Q: How does a binder grip a largely helical surface where greasy side chains lie among charged ones? The target is a Bacteroidota cAMP-binding domain, of the kind found in CRP or the regulatory subunits of cAMP-dependent protein kinases.

Its sequence is: MEALITYLLQFGYLTEQQIALIKSKAHWKKLPKGASFSEAGKVSEEIGYLTEGVCRICYYNKAGEGFTRYFVYEDRFAADFSSFRDALPASEYIEAVTDCTLLVFSKEDFSYLDKAVPGWKDIFARITASVLESKMKAAGNMLVQDAQSRYLHFIEYYPGLANRVPQTMLASYLGITPSSLSRIRKSLL

The starting 65-residue minibinder is: MNEKFAKFLMGDIYKNLLTIIKLLNGDEGEVEDMVDYVKAILGGEFKEQLEEIEEALKEEVRRRR

Computed backbone of the complex, before any changes:
Amino acid sequence: MEALITYLLQFGYLTEQQIALIKSKAHWKKLPKGASFSEAGKVSEEIGYLTEGVCRICYYNKAGEGFTRYFVYEDRFAADFSSFRDALPASEYIEAVTDCTLLVFSKEDFSYLDKAVPGWKDIFARITASVLESKMKAAGNMLVQDAQSRYLHFIEYYPGLANRVPQTMLASYLGITPSSLSRIRKSLL
Amino acid sequence: MNEKFAKFLMGDIYKNLLTIIKLLNGDEGEVEDMVDYVKAILGGEFKEQLEEIEEALKEEVRRRR
Repeated sequence: MEALITYLLQFGYLTEQQIALIKSKAHWKKLPKGASFSEAGKVSEEIGYLTEGVCRICYYNKAGEGFTRYFVYEDRFAADFSSFRDALPASEYIEAVTDCTLLVFSKEDFSYLDKAVPGWKDIFARITASVLESKMKAAGNMLVQDAQSRYLHFIEYYPGLANRVPQTMLASYLGITPSSLSRIRKSLL
Repeated sequence: MNEKFAKFLMGDIYKNLLTIIKLLNGDEGEVEDMVDYVKAILGGEFKEQLEEIEEALKEEVRRRR
């Protein structure tokens, strides 16, 4: 709970009374490995702050093959903000890669806080911008042509995740085969 | 560059900037500022796509009046 409050305070001022109110609306949720937090084609009904575990943003083609867009790990929101805020169908899945623990807000909780906390919308606009900025900086990994360079960039920008996610998902994120990833990891010993 | 990832990134930028504009009831000037910031992060490779995003966002701002 305190990790979420510390995160929110980076983006705006909150009184002690407002913090207590936010804590009263945030709900703990456990998301088992492999479960979806948000499903492509459905409107996202909640947003979540990830306190433990790893999620990925991904999509599936018509053949059922999964493609990893991004990873999300501790002290970050796992959310489709546009789907949640604008009631639009989500374009991708948010899936647990490990067992996860989140603090979630429903649409009802969020609507209440919009009314009760001055600047709540400003805080979430800044969070949305911060998440987008992180995604764009991570995109530097995908701008390089060389698979080894993409892997080294991943290690730099996602510390510790190479050993926390399945090789198949990491290979998917990097746009290479699992065997190519294995060769790259071995060559860097 | 991975063409599939680049298309996803452009779509994600559009959706998130639109969400921000709606949250802040932003105007066309704020659209310009946000797109300029995205251009600064990504560099010149996506200039044409980002200009298309800027115009689409400005159209949404005009419709909301």

A: It lays its first helix along the site, mixing nonpolar contacts with salt bridges, while its second helps cover target M136. All structures and binding outcomes here are computed, not measured. Each mutant is built on and compared with the incumbent, the best design so far.

Q: Binder D12 forms a salt bridge with target K135, and binder K15 hydrogen-bonds to target S91. How does D12E/K15L affect the favourability of binding?

A: It is predicted to go down. The binder shifts, with E12 engaging target R69 and Y70 and L15 only grazing R69. The longer acid or the lost hydrogen bond could be responsible.

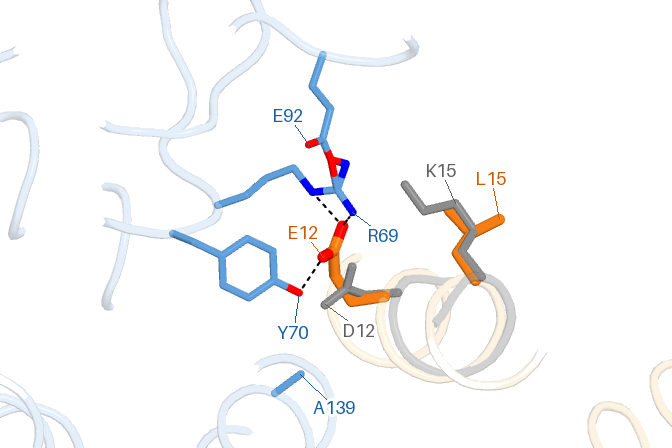
D12E/K15L near target R69, Y70 and E92, with the old binder overlaid on the new pose, old side chains gray, new ones orange and target residues blue. Only one of the repeated predictions is pictured each time, with dashes for its possible hydrogen bonds; some don't hold up in repeat predictions, and the text doesn't count them.

Q: Binder G44, unlike K15, has no lasting target contact. After K15N/G44E, does binding go down?

A: Yes, sharply in the prediction, and no reliable pose emerges. Losing a flexible loop glycine may strain the binder, but the two effects cannot be separated.

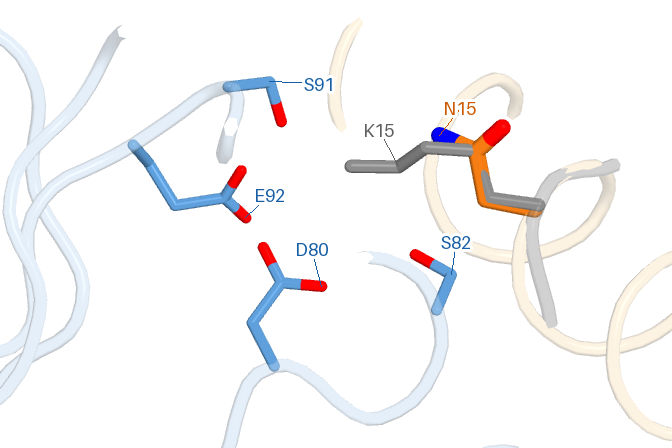
K15N overlaid on the earlier pose, near target S82, S91 and E92.

Q: Binder F5 rests against target Y70, A139 and M142, and binder I20 against target T128 and A129. What's the binding outcome of F5R/I20Y?

A: A large predicted reduction, with no dependable placement. Burying a charge at position 5 or crowding position 20 could each spoil the fit.

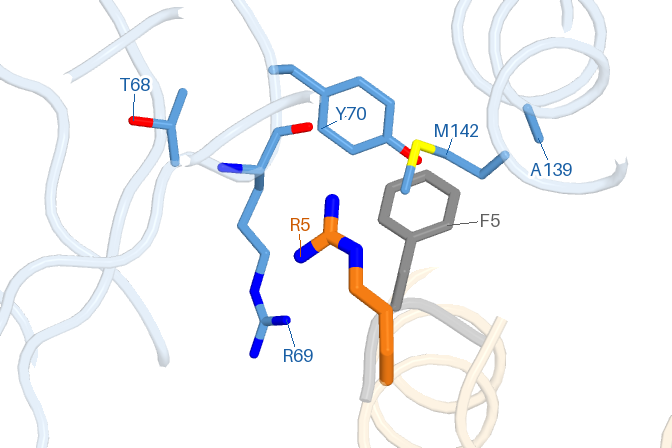
F5R overlaid on the earlier pose, near target Y70, A139 and M142.

Q: Binder N2 has no steady partner, while L24 lies against target D122 and A125. Tell me what N2H/L24N does to affinity.

A: It lowers predicted affinity greatly. H2 reaches target L143, but N24 hardly meets the leucine's partners. Losing nonpolar packing there is the likelier cause.

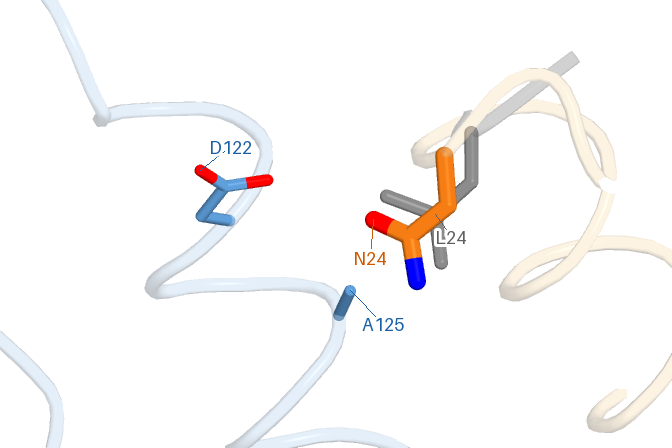
L24N beside target D122 and A125.

Q: Binder Y37 touches and hydrogen-bonds to target E133. Is it true that N2S/Y37K would leave binding unaffected?

A: Yes, predicted binding is essentially unaffected, so the incumbent stays. Neither new residue holds a target contact, suggesting that the tyrosine's hydrogen bond is dispensable.

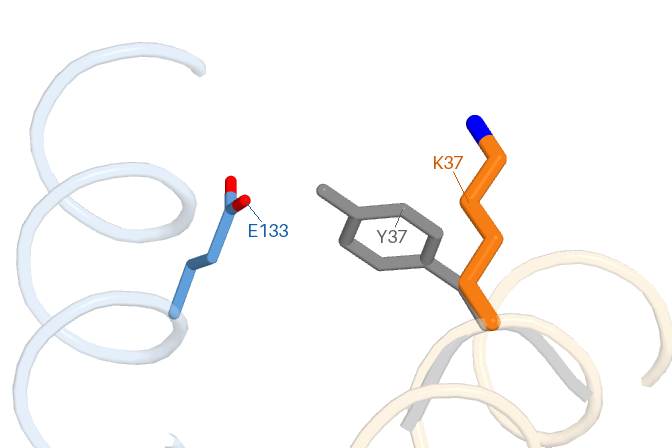
Y37K with target E133.

Q: Binder L42 sits on target M136, and binder E45 brushes target L143. How does the favourability of binding respond to L42Y/E45M?

A: It falls in the model. Y42 keeps M136 and hydrogen-bonds to its backbone, M45 grazes target V144, and binder F5 loses target Y70. The new bond may not repay the cost of fitting a larger ring.

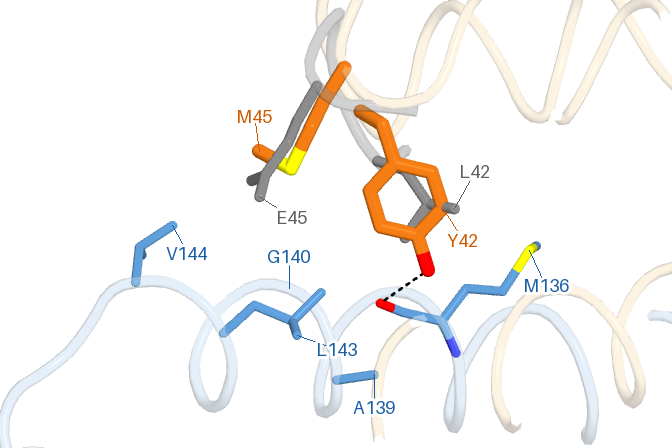
L42Y/E45M near target M136, L143 and V144.

Q: Near F5, binder F8 contacts target R69, Y70 and E92. Binder T19 touches target R85, and both T19 and K22 bond with target D86. Does binding drop after F5V/F8R/T19S/K22Y?

A: Yes, the computed drop is large. V5 loses steady contact, and R8 meets target Y59 and the like-charged R69. S19 bonds to the backbone of target S82, while Y22 touches D86 without a salt bridge. Lost packing and poorer charge pairing probably combine.

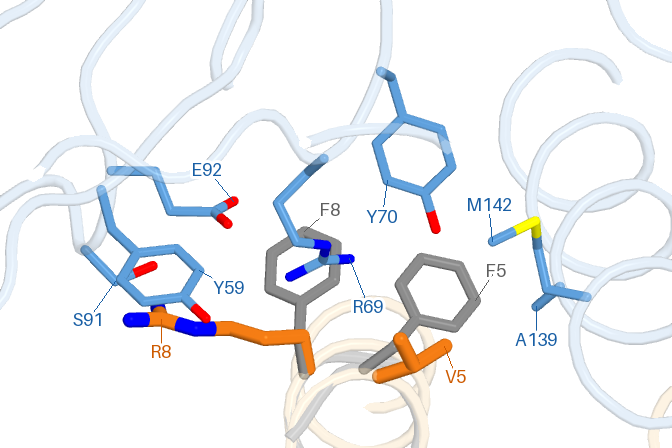
F5V/F8R near target Y59, R69, A139 and M142.

Q: Binder L9 touches target A139, and binder I13 touches target M136. What's the outcome for binding of L9V/I13W?

A: A steep predicted reduction, leaving the pose uncertain. Tryptophan may be too bulky here, though shortening residue 9 could also matter.

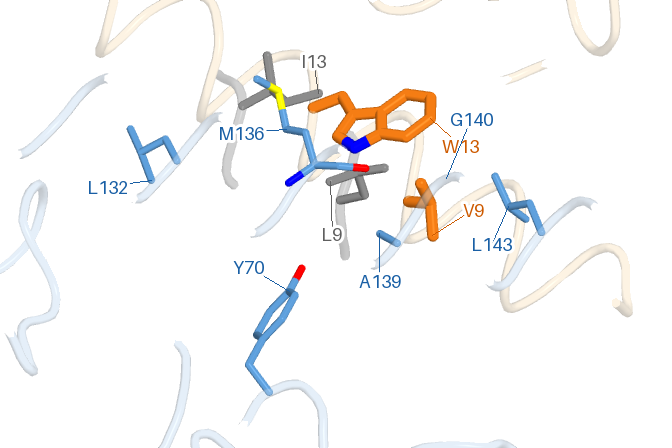
L9V/I13W near target L132, M136 and A139.

Q: Tell me what I13V alone, at that same M136 contact, does to affinity.

A: It raises predicted affinity, making this mutant the incumbent. V13 still touches M136. Binder F8 trades target Y70 and E92 for Y59, and binder F5 also leaves Y70. Binder D12 gains a salt bridge to target R69, and binder T19 reaches target T128. Trimming one carbon may let the helix settle better.

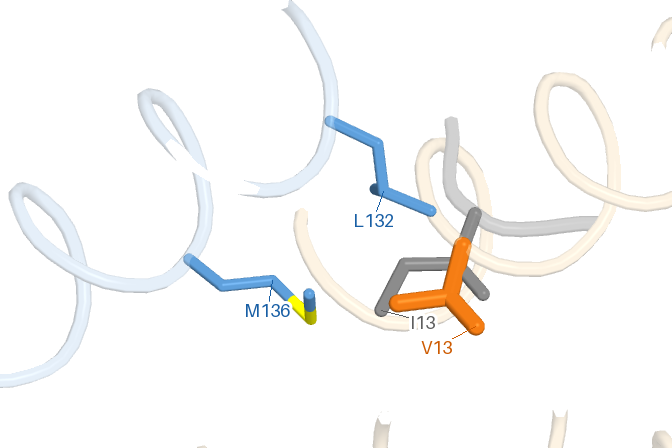
I13V beside target L132 and M136.

Q: Binder D12 now bonds with target R69 and Y70. Binder L17 touches target L132, binder L23 touches target F81, K121, F124 and A125, and binder L42 covers target M136. Would D12I/L17F/L23I/L42A leave binding unaffected?

A: No, modelled binding drops heavily, with no trustworthy pose. Removing a salt bridge while reshaping the leucine contacts probably disrupts too much, though no single substitution can be blamed.

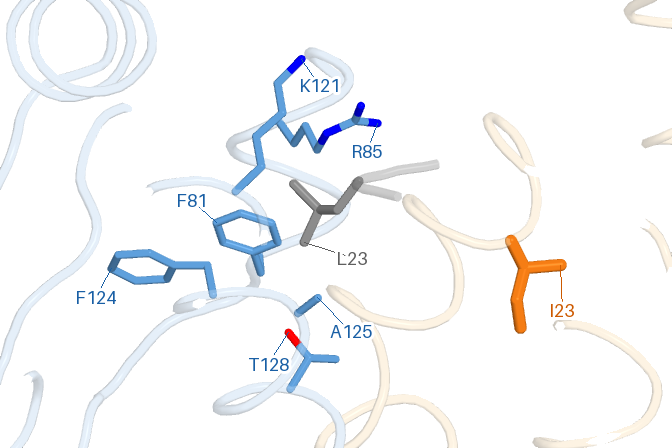
L23I overlaid on the earlier pose, near target F81, K121, F124 and A125.

Q: Binder F8 contacts target Y59 and R69, and binder K15 bonds to target S91. Binder N16 touches target T128 and L132, and binder T19 touches target F81 and T128. How is the favourability of binding affected by F8L/K15N/N16L/T19I?

A: It goes up in the prediction, and all four substitutions enter the incumbent. L8 adds target E92, and N15 moves to target S82. L16 adds target F81, while I19 adds target S82 and R85. Greasier side chains plausibly suit the patch around F81, but the credit belongs to the set.

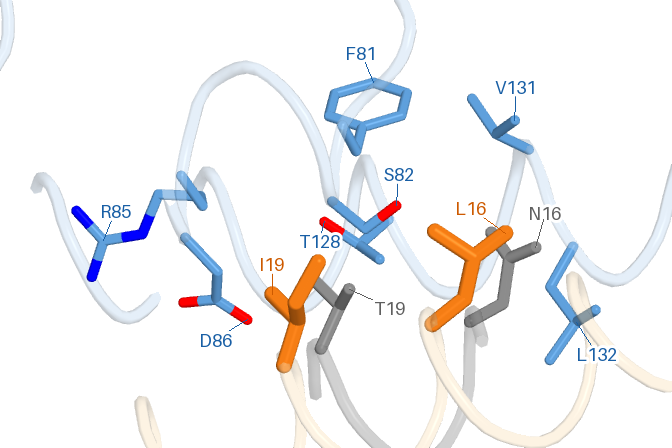
N16L/T19I near target F81, S82, R85, T128 and L132.

Q: Binder V38 leans on target M136. Is binding going down after V38Q?

A: Yes, it is predicted to fall steeply, and the binder cannot be placed reliably. A longer, polar side chain probably disturbs the nonpolar cluster around the methionine, or the binder's own fold.

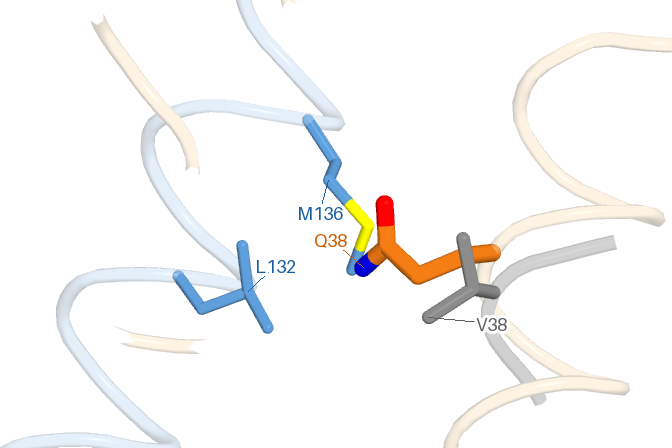
V38Q overlaid on the earlier pose, near target L132 and M136.

Q: Binder L8 lies by target Y59, R69 and E92, and binder L9 by target A139. Binder L16 and I19 share target F81 and T128. What's the binding outcome of L8E/L9F/L16Y/I19T?

A: No meaningful predicted shift, so the incumbent remains. E8 hydrogen-bonds to target Y59 and forms a salt bridge with R69. F9 adds target K135 and M136, Y16 adds target V131 and K135, and T19 bonds to target R85. These gains may offset positions 16 and 19 both leaving F81.

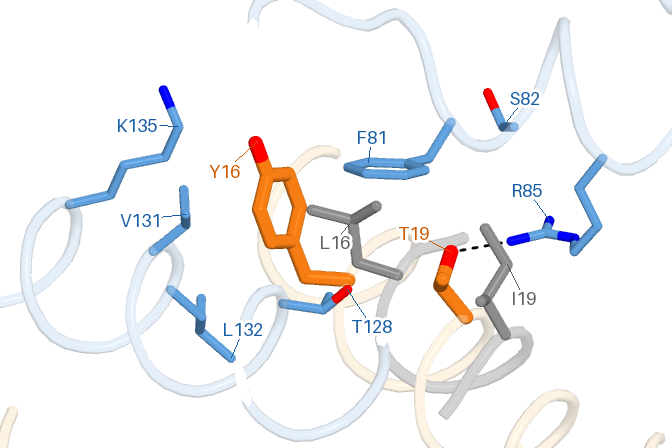
L16Y/I19T near target F81, R85, V131 and K135.

Q: Tell me what L8N, replacing that leucine against target Y59, R69 and E92, does to affinity.

A: It lowers expected affinity greatly. N8 holds R69, with a backbone hydrogen bond, but loses Y59 and E92, and binder F5 loses target A139. Asparagine seemingly offers neither leucine's packing nor glutamate's charge pairing.

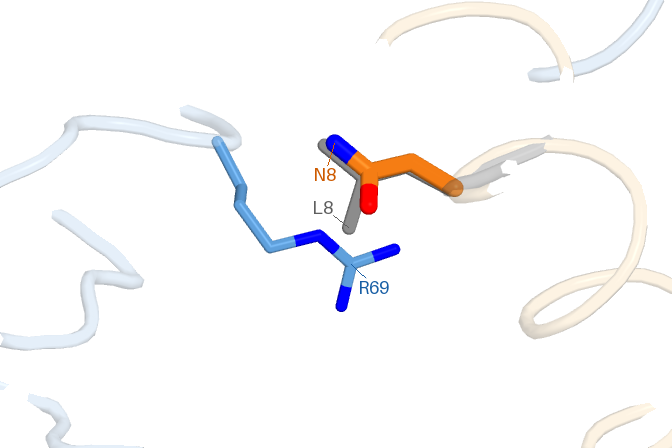
L8N beside target R69, with the old binder overlaid on the new pose.

Q: Binder G11 and A40 make no steady target contact. Is it true that G11K/A40E would leave binding unaffected?

A: No, binding is predicted to rise, and both substitutions are kept. K11 touches and hydrogen-bonds to target S91, while E40 finds no lasting partner. The new bond may help, as may replacing a glycine within a helix, though E40 could contribute indirectly.

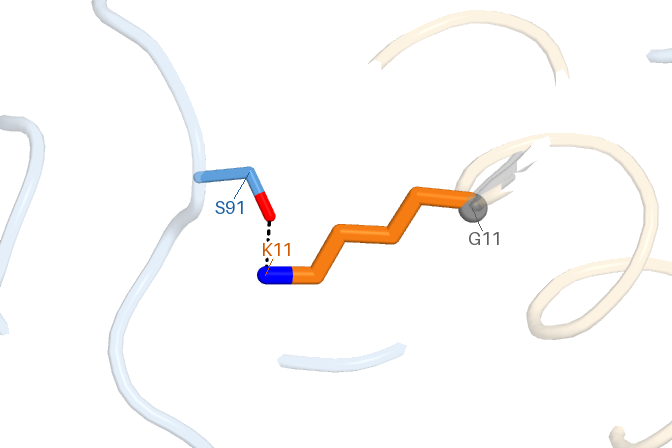
G11K beside target S91.

Q: Which design is best overall?

A: The one carrying F8L/G11K/I13V/K15N/N16L/T19I/A40E, which has a confidently modelled interface and is predicted to bind far better than the start.

Its sequence is: MNEKFAKLLMKDVYNLLLIIIKLLNGDEGEVEDMVDYVKEILGGEFKEQLEEIEEALKEEVRRRR

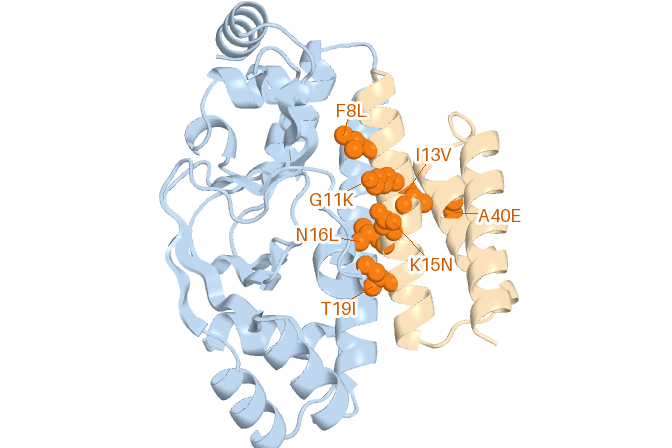
The final complex, with the target pale blue, the binder pale orange and the side chains that differ from the start as orange spheres.

Q: What does this target want from a binder?

A: The predictions favor a closely fitted nonpolar face. Binder F5 and L9 cover target A139, while binder L16, L17, I19, I20, L23 and L24 line the surface around target F81, A125, T128 and L132. Binder V38, I41 and L42 surround target M136. Valine is preferred to isoleucine at binder position 13, and leucine suits position 8, although glutamate is tolerated alongside other substitutions.

Around that face, the favored design pairs binder K11 with target S91, binder D12 with target R69 and K135, and binder K22 with target D86. The predictions argue most directly against asparagine at binder position 8 and glutamine at 38. Less certainly, because those substitutions come in groups, they discourage arginine at 5 or 8, asparagine at 24, and large rings at 13, 17, 20 or 42.